Side-chain recognition between a minibinder and a tRNA methyltransferase

The target was a putative tRNA (cytidine(34)-2'-O)-methyltransferase from Verrucomicrobiota, possibly one domain of the full protein: MLHVVLFQPEIAPNTGNVGRMCALTRSRLHLIHPLGFVINDRNLRRAGMDYWRSLDVHEHANWQAFRASSVAPKRLWLFTTKTQRTFWDVRFADEDGLVFGNEGSGAPDWLHDELHDGRVTIPHANPTLRSLNLSTAAGVATYEAFRQLSHPQPPA

The starting binder was 67 residues long: SNDEEFRELLYELVEDAEKAEDDDEMENQFFIIAYLLFRHGDSSAIDKELKDRMIKFMERYLKKKKQ

This is the structural model for those sequences.
């Protein structure tokens, strides 16, 4: 199982798409407040209420509450453009958390500091793009991590 | 585990993409599927049927976007 962690997401449709992907991949979704929207059917139309009702989703009052929670992953990867380490060059493991900053400002400096050694980037071919859409980044990351879990390295 | 678990997940992804009618949903699934084909299109997990359906979905999205 993988964990997808959205840090203070601002755009409801993006979170809805991430939720749909998490339902499909049977991943746990973590939402770190404050959100830029209210969680309801109207704001999350793309995922639909059927997906959202069956979704393994957890809301946390802040980052510290998330880190202290019994449902939170212990190993975290921060997806960011501020590193050269490509996400397909690392080895994802079961129960890993994939962390994404919000649409407006990404992850704050203190979060980059906390997760510094766990930072990875998704390379993109279009040099005019500064960053991927949140739901695209989360989807690509989760499918790569799940691919790796489906093809584990044999133990020594 | 093995190719079969990942292949099953990819078939579920493609079925979900083929049912998508919302432009933003289709666009999100287009980029995920494009990533999978670009990085892993020759993987044994992506069989001929799955690849053909992925490509057909991507062509449908691109045709719709040009309109």

The site was largely helical. On the target, T136, G139, V140, Y143 and F146 offered a mostly nonpolar surface, with F87 and W88 to one side and polar groups from N17, R20, R26, S135, E144 and R147 around it. The binder met this site chiefly through its first and second helices. All structures and effects on binding were computed, and none was tested by experiment. Each variant was compared with the parent, meaning the best design up to that point.

Substituting R to Y at position 39, in the binder's second helix, left predicted binding about the same. Tyrosine lay against target W88, as arginine had, while the first helix lost contacts with target Y143 and Y51. An aromatic ring brought no net advantage, and arginine stayed.

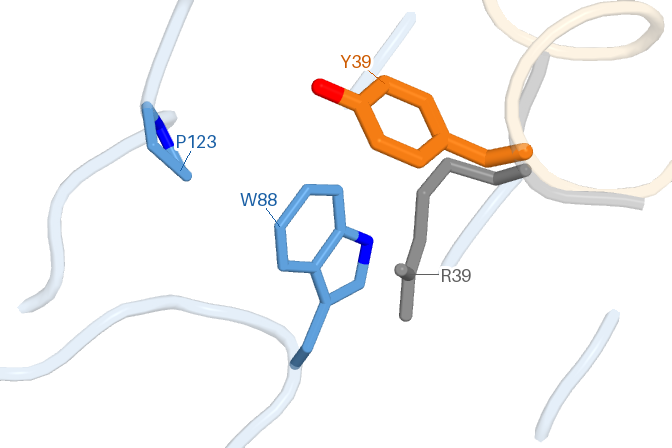
R to Y at position 39 near target W88 and P123, with the old side chain gray, the new one orange and target residues blue. In every panel, a dashed line is a polar contact in that particular model; the text follows the consensus of the predictions, so the two can differ.

R to L at the same position gave a predicted gain. Leucine also rested on target W88, and its compact hydrocarbon side chain may have suited the indole ring better than a long, charged one. Nearby, binder Y35 gained contact with target I122, but the hydrogen bonds from Y35 to target E144 and from binder H40 to target R147 disappeared. This variant became the parent.

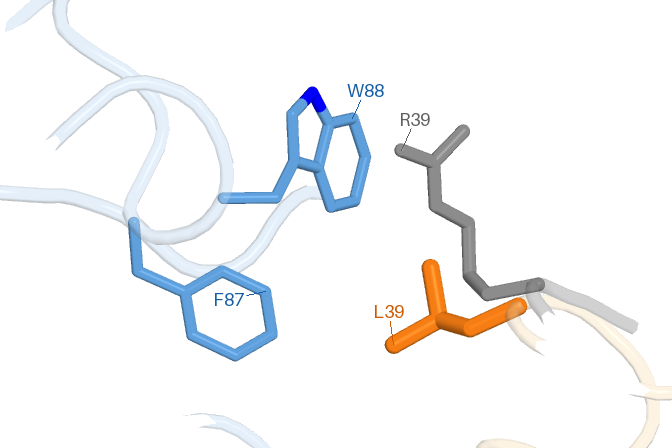
R to L at position 39, with target F87 and W88.

I to M at position 32, in the second helix, was predicted to weaken binding. Both side chains touched target T136 and G139, so the contacts did not explain the loss. The stiffer, branched isoleucine may have fitted more snugly over the flat spot left by the glycine, and it was retained.

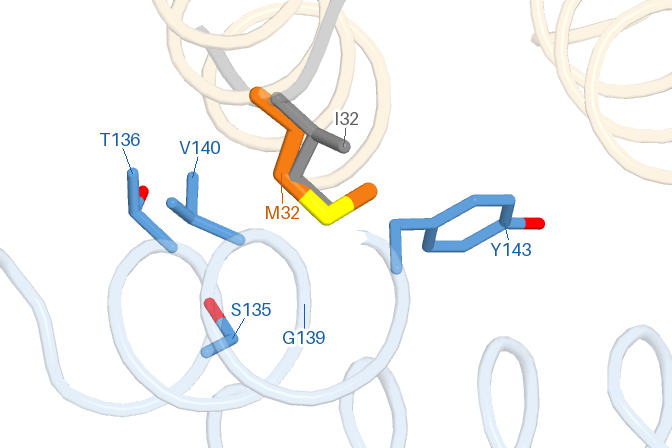
I to M at position 32, with target T136, G139 and Y143.

Y to Q at position 35 produced a large predicted loss. From the second helix, tyrosine had reached target F87, W88, I122 and V140 and made a hydrogen bond to the backbone of P123. With glutamine, the binder could not be placed reliably. Hydrogen-bonding ability was apparently no replacement for a broad ring among these nonpolar residues.

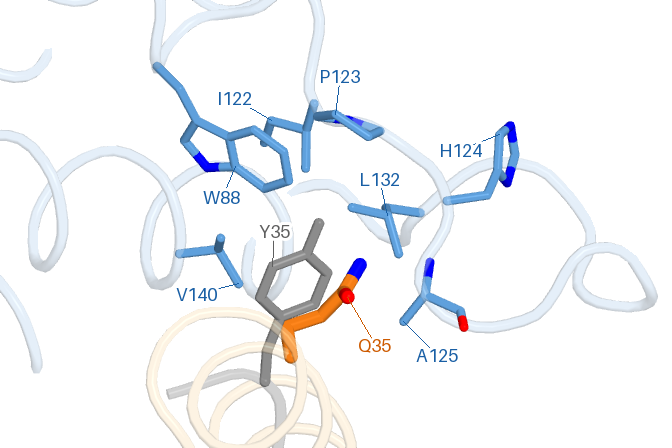
Y to Q at position 35, with target W88, I122, P123 and V140.

With L to R at position 9, in the first helix, predicted binding was much weaker. Leucine had nestled against target T25, Y143 and F146. Arginine kept the F146 contact and made a backbone hydrogen bond with Y143, but brought its positive charge close to target R26. Repulsion and poorer nonpolar packing probably both contributed, and leucine stayed.

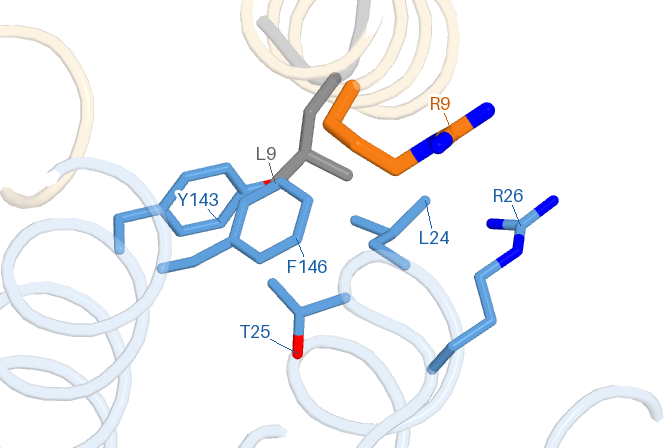
L to R at position 9, with target T25, R26, Y143 and F146.

The variant with N to T at position 28 ranked far lower. This second-helix asparagine had touched target N17 and formed hydrogen bonds to S135 and the backbone of T136. Threonine held on to S135 alone, suggesting that its short hydroxyl-bearing side chain could not span the partners of an amide. The salt bridge from binder E12 to target R26 was also lost.

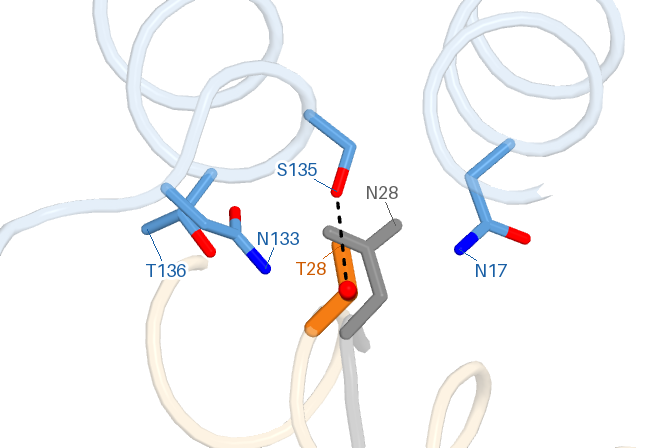
N to T at position 28, with target N17, S135 and T136.

L to Q at position 39 was predicted to weaken binding greatly. Glutamine still met target W88, and the hydrogen bonds from binder Y35 and H40 that had vanished with leucine returned, although some packing elsewhere was lost. Those bonds were evidently not enough. Together with the arginine and tyrosine results, this suggested that W88 was best matched by a wholly nonpolar neighbor, and leucine was kept.

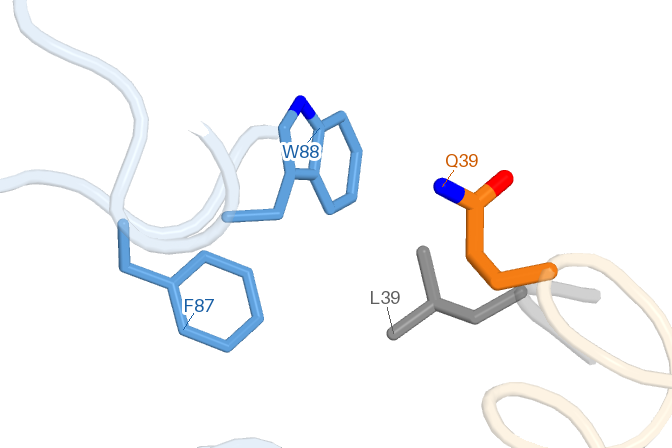
L to Q at position 39, with target F87 and W88.

Y to V at position 35 also brought a large predicted loss, and the modelled complex had no dependable arrangement. Valine was nonpolar, but presumably too short to reach across target F87, W88, I122 and V140, and it had no hydroxyl to offer the P123 backbone. Neither a polar amide nor a small hydrocarbon had reproduced what tyrosine did.

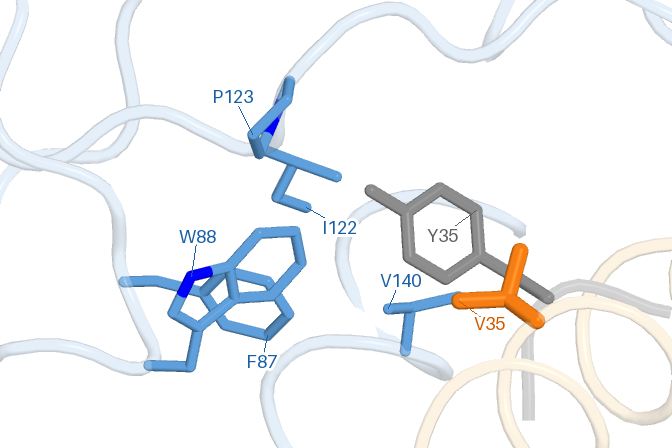
Y to V at position 35, with target F87, W88, I122, P123 and V140.

Changing F to T at position 31 made predicted binding far weaker. The phenylalanine, in the second helix, had leaned on target T136, and without it the binder's position became uncertain. So modest a contact did not fully account for the effect. The ring may have sheltered the neighboring hydrogen bonds or supported the binder's own fold.

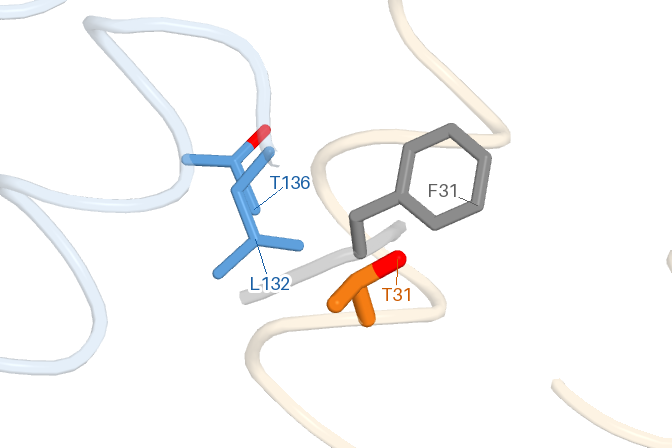
F to T at position 31, with target L132 and T136.

D to F at position 16, in the first helix, ranked far lower than the parent. Aspartate had formed a salt bridge with target R20 and touched L24. Phenylalanine contacted both residues but offered the arginine no polar partner, a likely cost. New contacts from the second helix to target L129 and A125 did not compensate, and aspartate stayed.

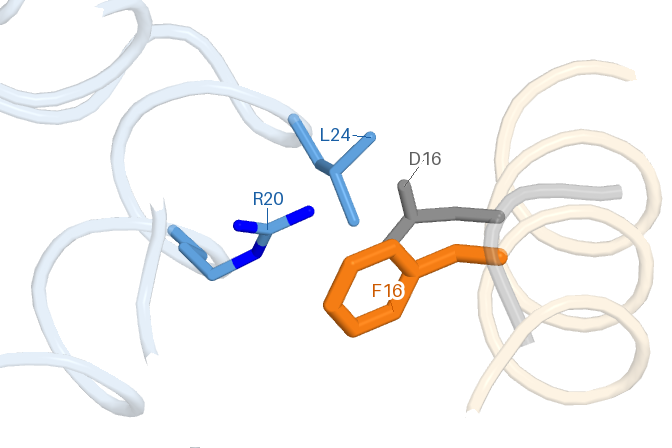
D to F at position 16, with target R20 and L24.

D to N at position 24, near the start of the second helix, was predicted to strengthen binding. Both the old and new side chains only grazed target P13, N17 and R46, and binder D22 lost a contact with R46, so the contacts offered no clear reason. A neutral amide may have been easier to accommodate than a poorly paired charge in this acidic stretch of the binder. The substitution was carried forward with L39.

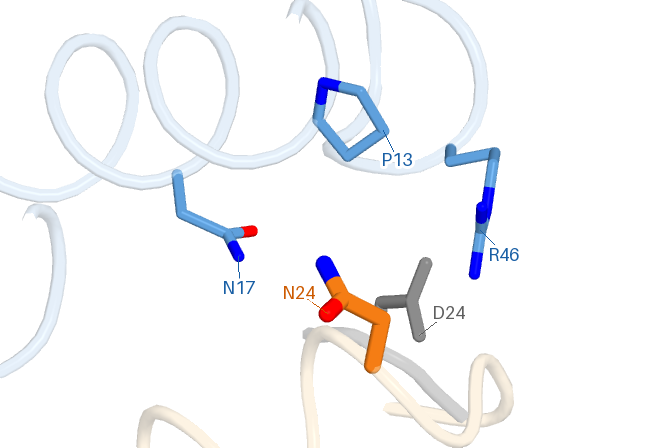
D to N at position 24, with target P13, N17 and R46.

E to Y at position 12, in the first helix, gave a predicted loss. Glutamate had made a salt bridge with target R26, whereas tyrosine merely brushed target L24. The ring seemed to gain too little packing to pay for the missing charge pair, and the parent kept its glutamate.

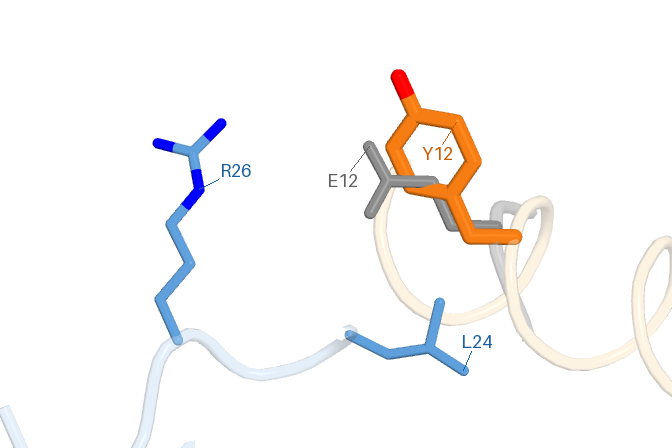
E to Y at position 12, with target L24 and R26.

For N to Y at position 2, in the binder's N-terminal loop, predicted binding was much weaker. Asparagine had made only glancing contact with target S150 and H151, while tyrosine settled against both and against P152. Binder L9, however, lost touch with target T25 and Y143. The added bulk may have displaced the first helix, though other variants lost the same contacts without penalty, leaving the cause uncertain.

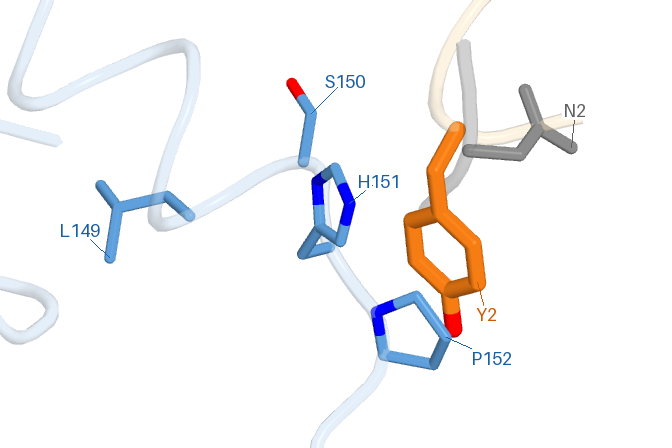
N to Y at position 2, with target S150, H151 and P152.

D to Y at position 16 left predicted binding essentially unchanged. Tyrosine replaced the salt bridge to target R20 with a hydrogen bond, kept contact with L24 and reached Y51. The contrast with phenylalanine, which lacks only the hydroxyl, suggested that R20 needed a polar partner here, though not necessarily a charged one. With no net gain, aspartate remained.

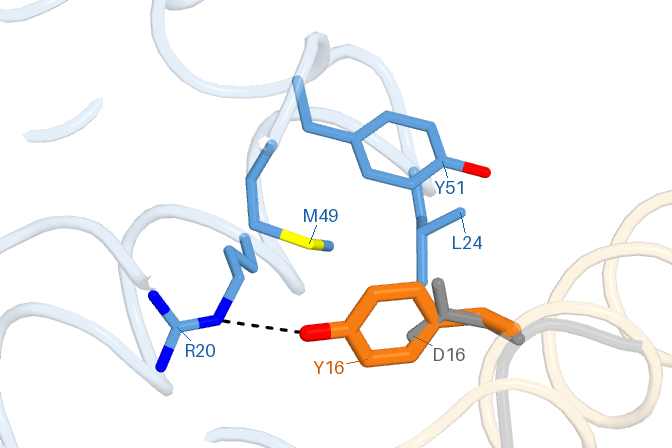
D to Y at position 16, with target R20, L24 and Y51.

N to Y at position 28 caused a large predicted loss. Tyrosine still touched target N17 and S135, but asparagine's hydrogen bonds to S135 and T136 were gone. Binder F6 and Y35 also lost contact with target Y143 and W88, respectively. The ring was probably too bulky for this polar niche, where threonine had seemed too short.

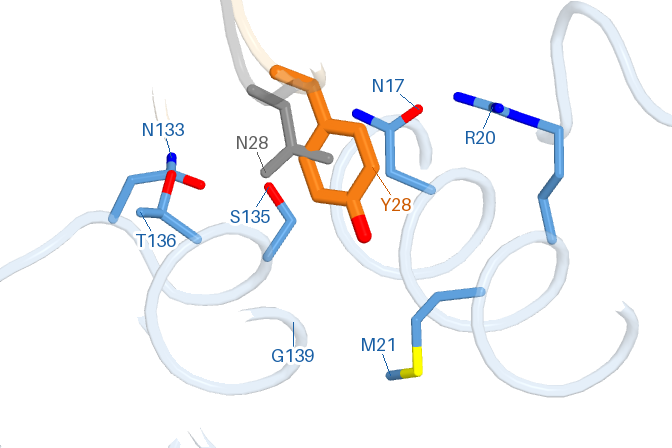
N to Y at position 28, with target N17, S135 and T136.

The variant with E to Q at position 25, in the second helix, ranked higher. Glutamine stayed against target R20 but gave up glutamate's salt bridge, so the contacts alone did not explain the predicted gain. Since binder D16 already paired with R20, another acid may have added little while crowding the binder's negative charges together. This variant became the parent.

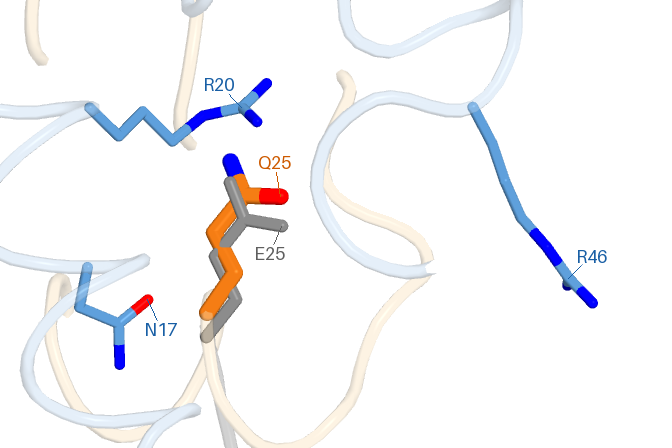
E to Q at position 25, with target N17, R20 and R46.

N to T at position 28, now made in the parent carrying N24 and Q25, was again predicted to weaken binding greatly. Threonine kept the hydrogen bond to target S135 but lost the N17 contact and the hydrogen bonds to T136. The same outcome in a different background supported the inference that asparagine's length and amide geometry mattered.

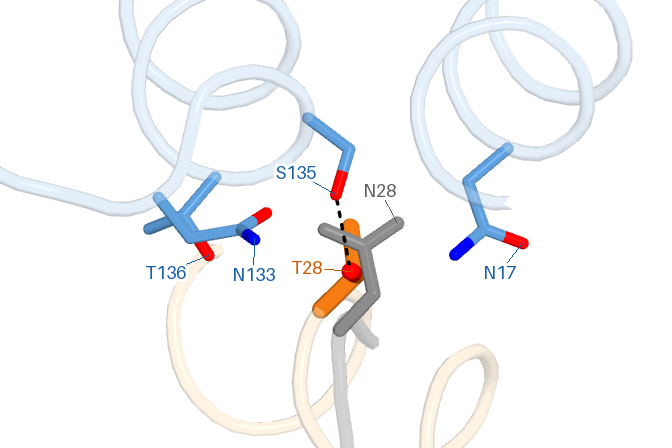
N to T at position 28 in the later parent, with target N17, S135 and T136.

The best design combined R to L at position 39, D to N at position 24 and E to Q at position 25. It ranked far higher than the starting binder, and its interface was modelled with confidence.

Its sequence was: SNDEEFRELLYELVEDAEKAEDDNQMENQFFIIAYLLFLHGDSSAIDKELKDRMIKFMERYLKKKKQ

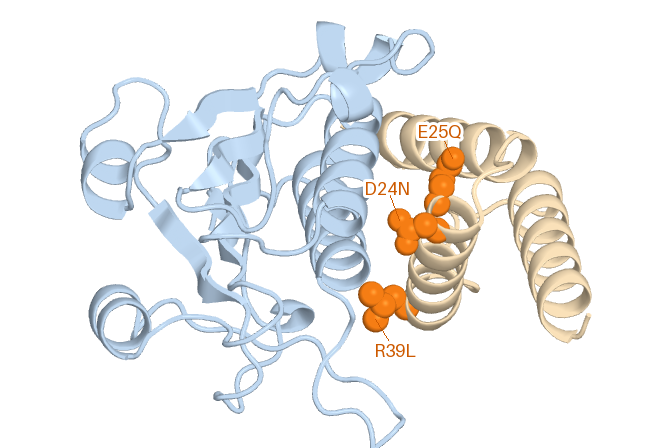
The final complex, with the target pale blue, the binder pale orange and side chains that differ from the start as orange spheres.

For this target, the predictions favored a second helix with tyrosine at binder position 35 reaching the target's F87, W88, I122 and V140, and asparagine at 28 bonding to S135 and T136. Around these, they favored phenylalanine at 31, isoleucine at 32 and leucine at 39, covering target T136, G139 and W88. In the first helix, they favored leucine at 9 near target F146, glutamate at 12 facing R26, and aspartate or tyrosine at 16 as a polar partner for R20. Binder F6, L10, L13 and L36 surrounded target Y143, and H40 bonded to E144 and R147, but these positions were never varied.

The predictions disfavored smaller side chains at binder positions 31 and 35, a shorter or much bulkier one at 28, glutamine at 39, a positive charge beside target R26, a purely nonpolar ring at 16 and a bulky ring at 2. At positions 24 and 25 they favored neutral amides over acids, even with target arginines close by.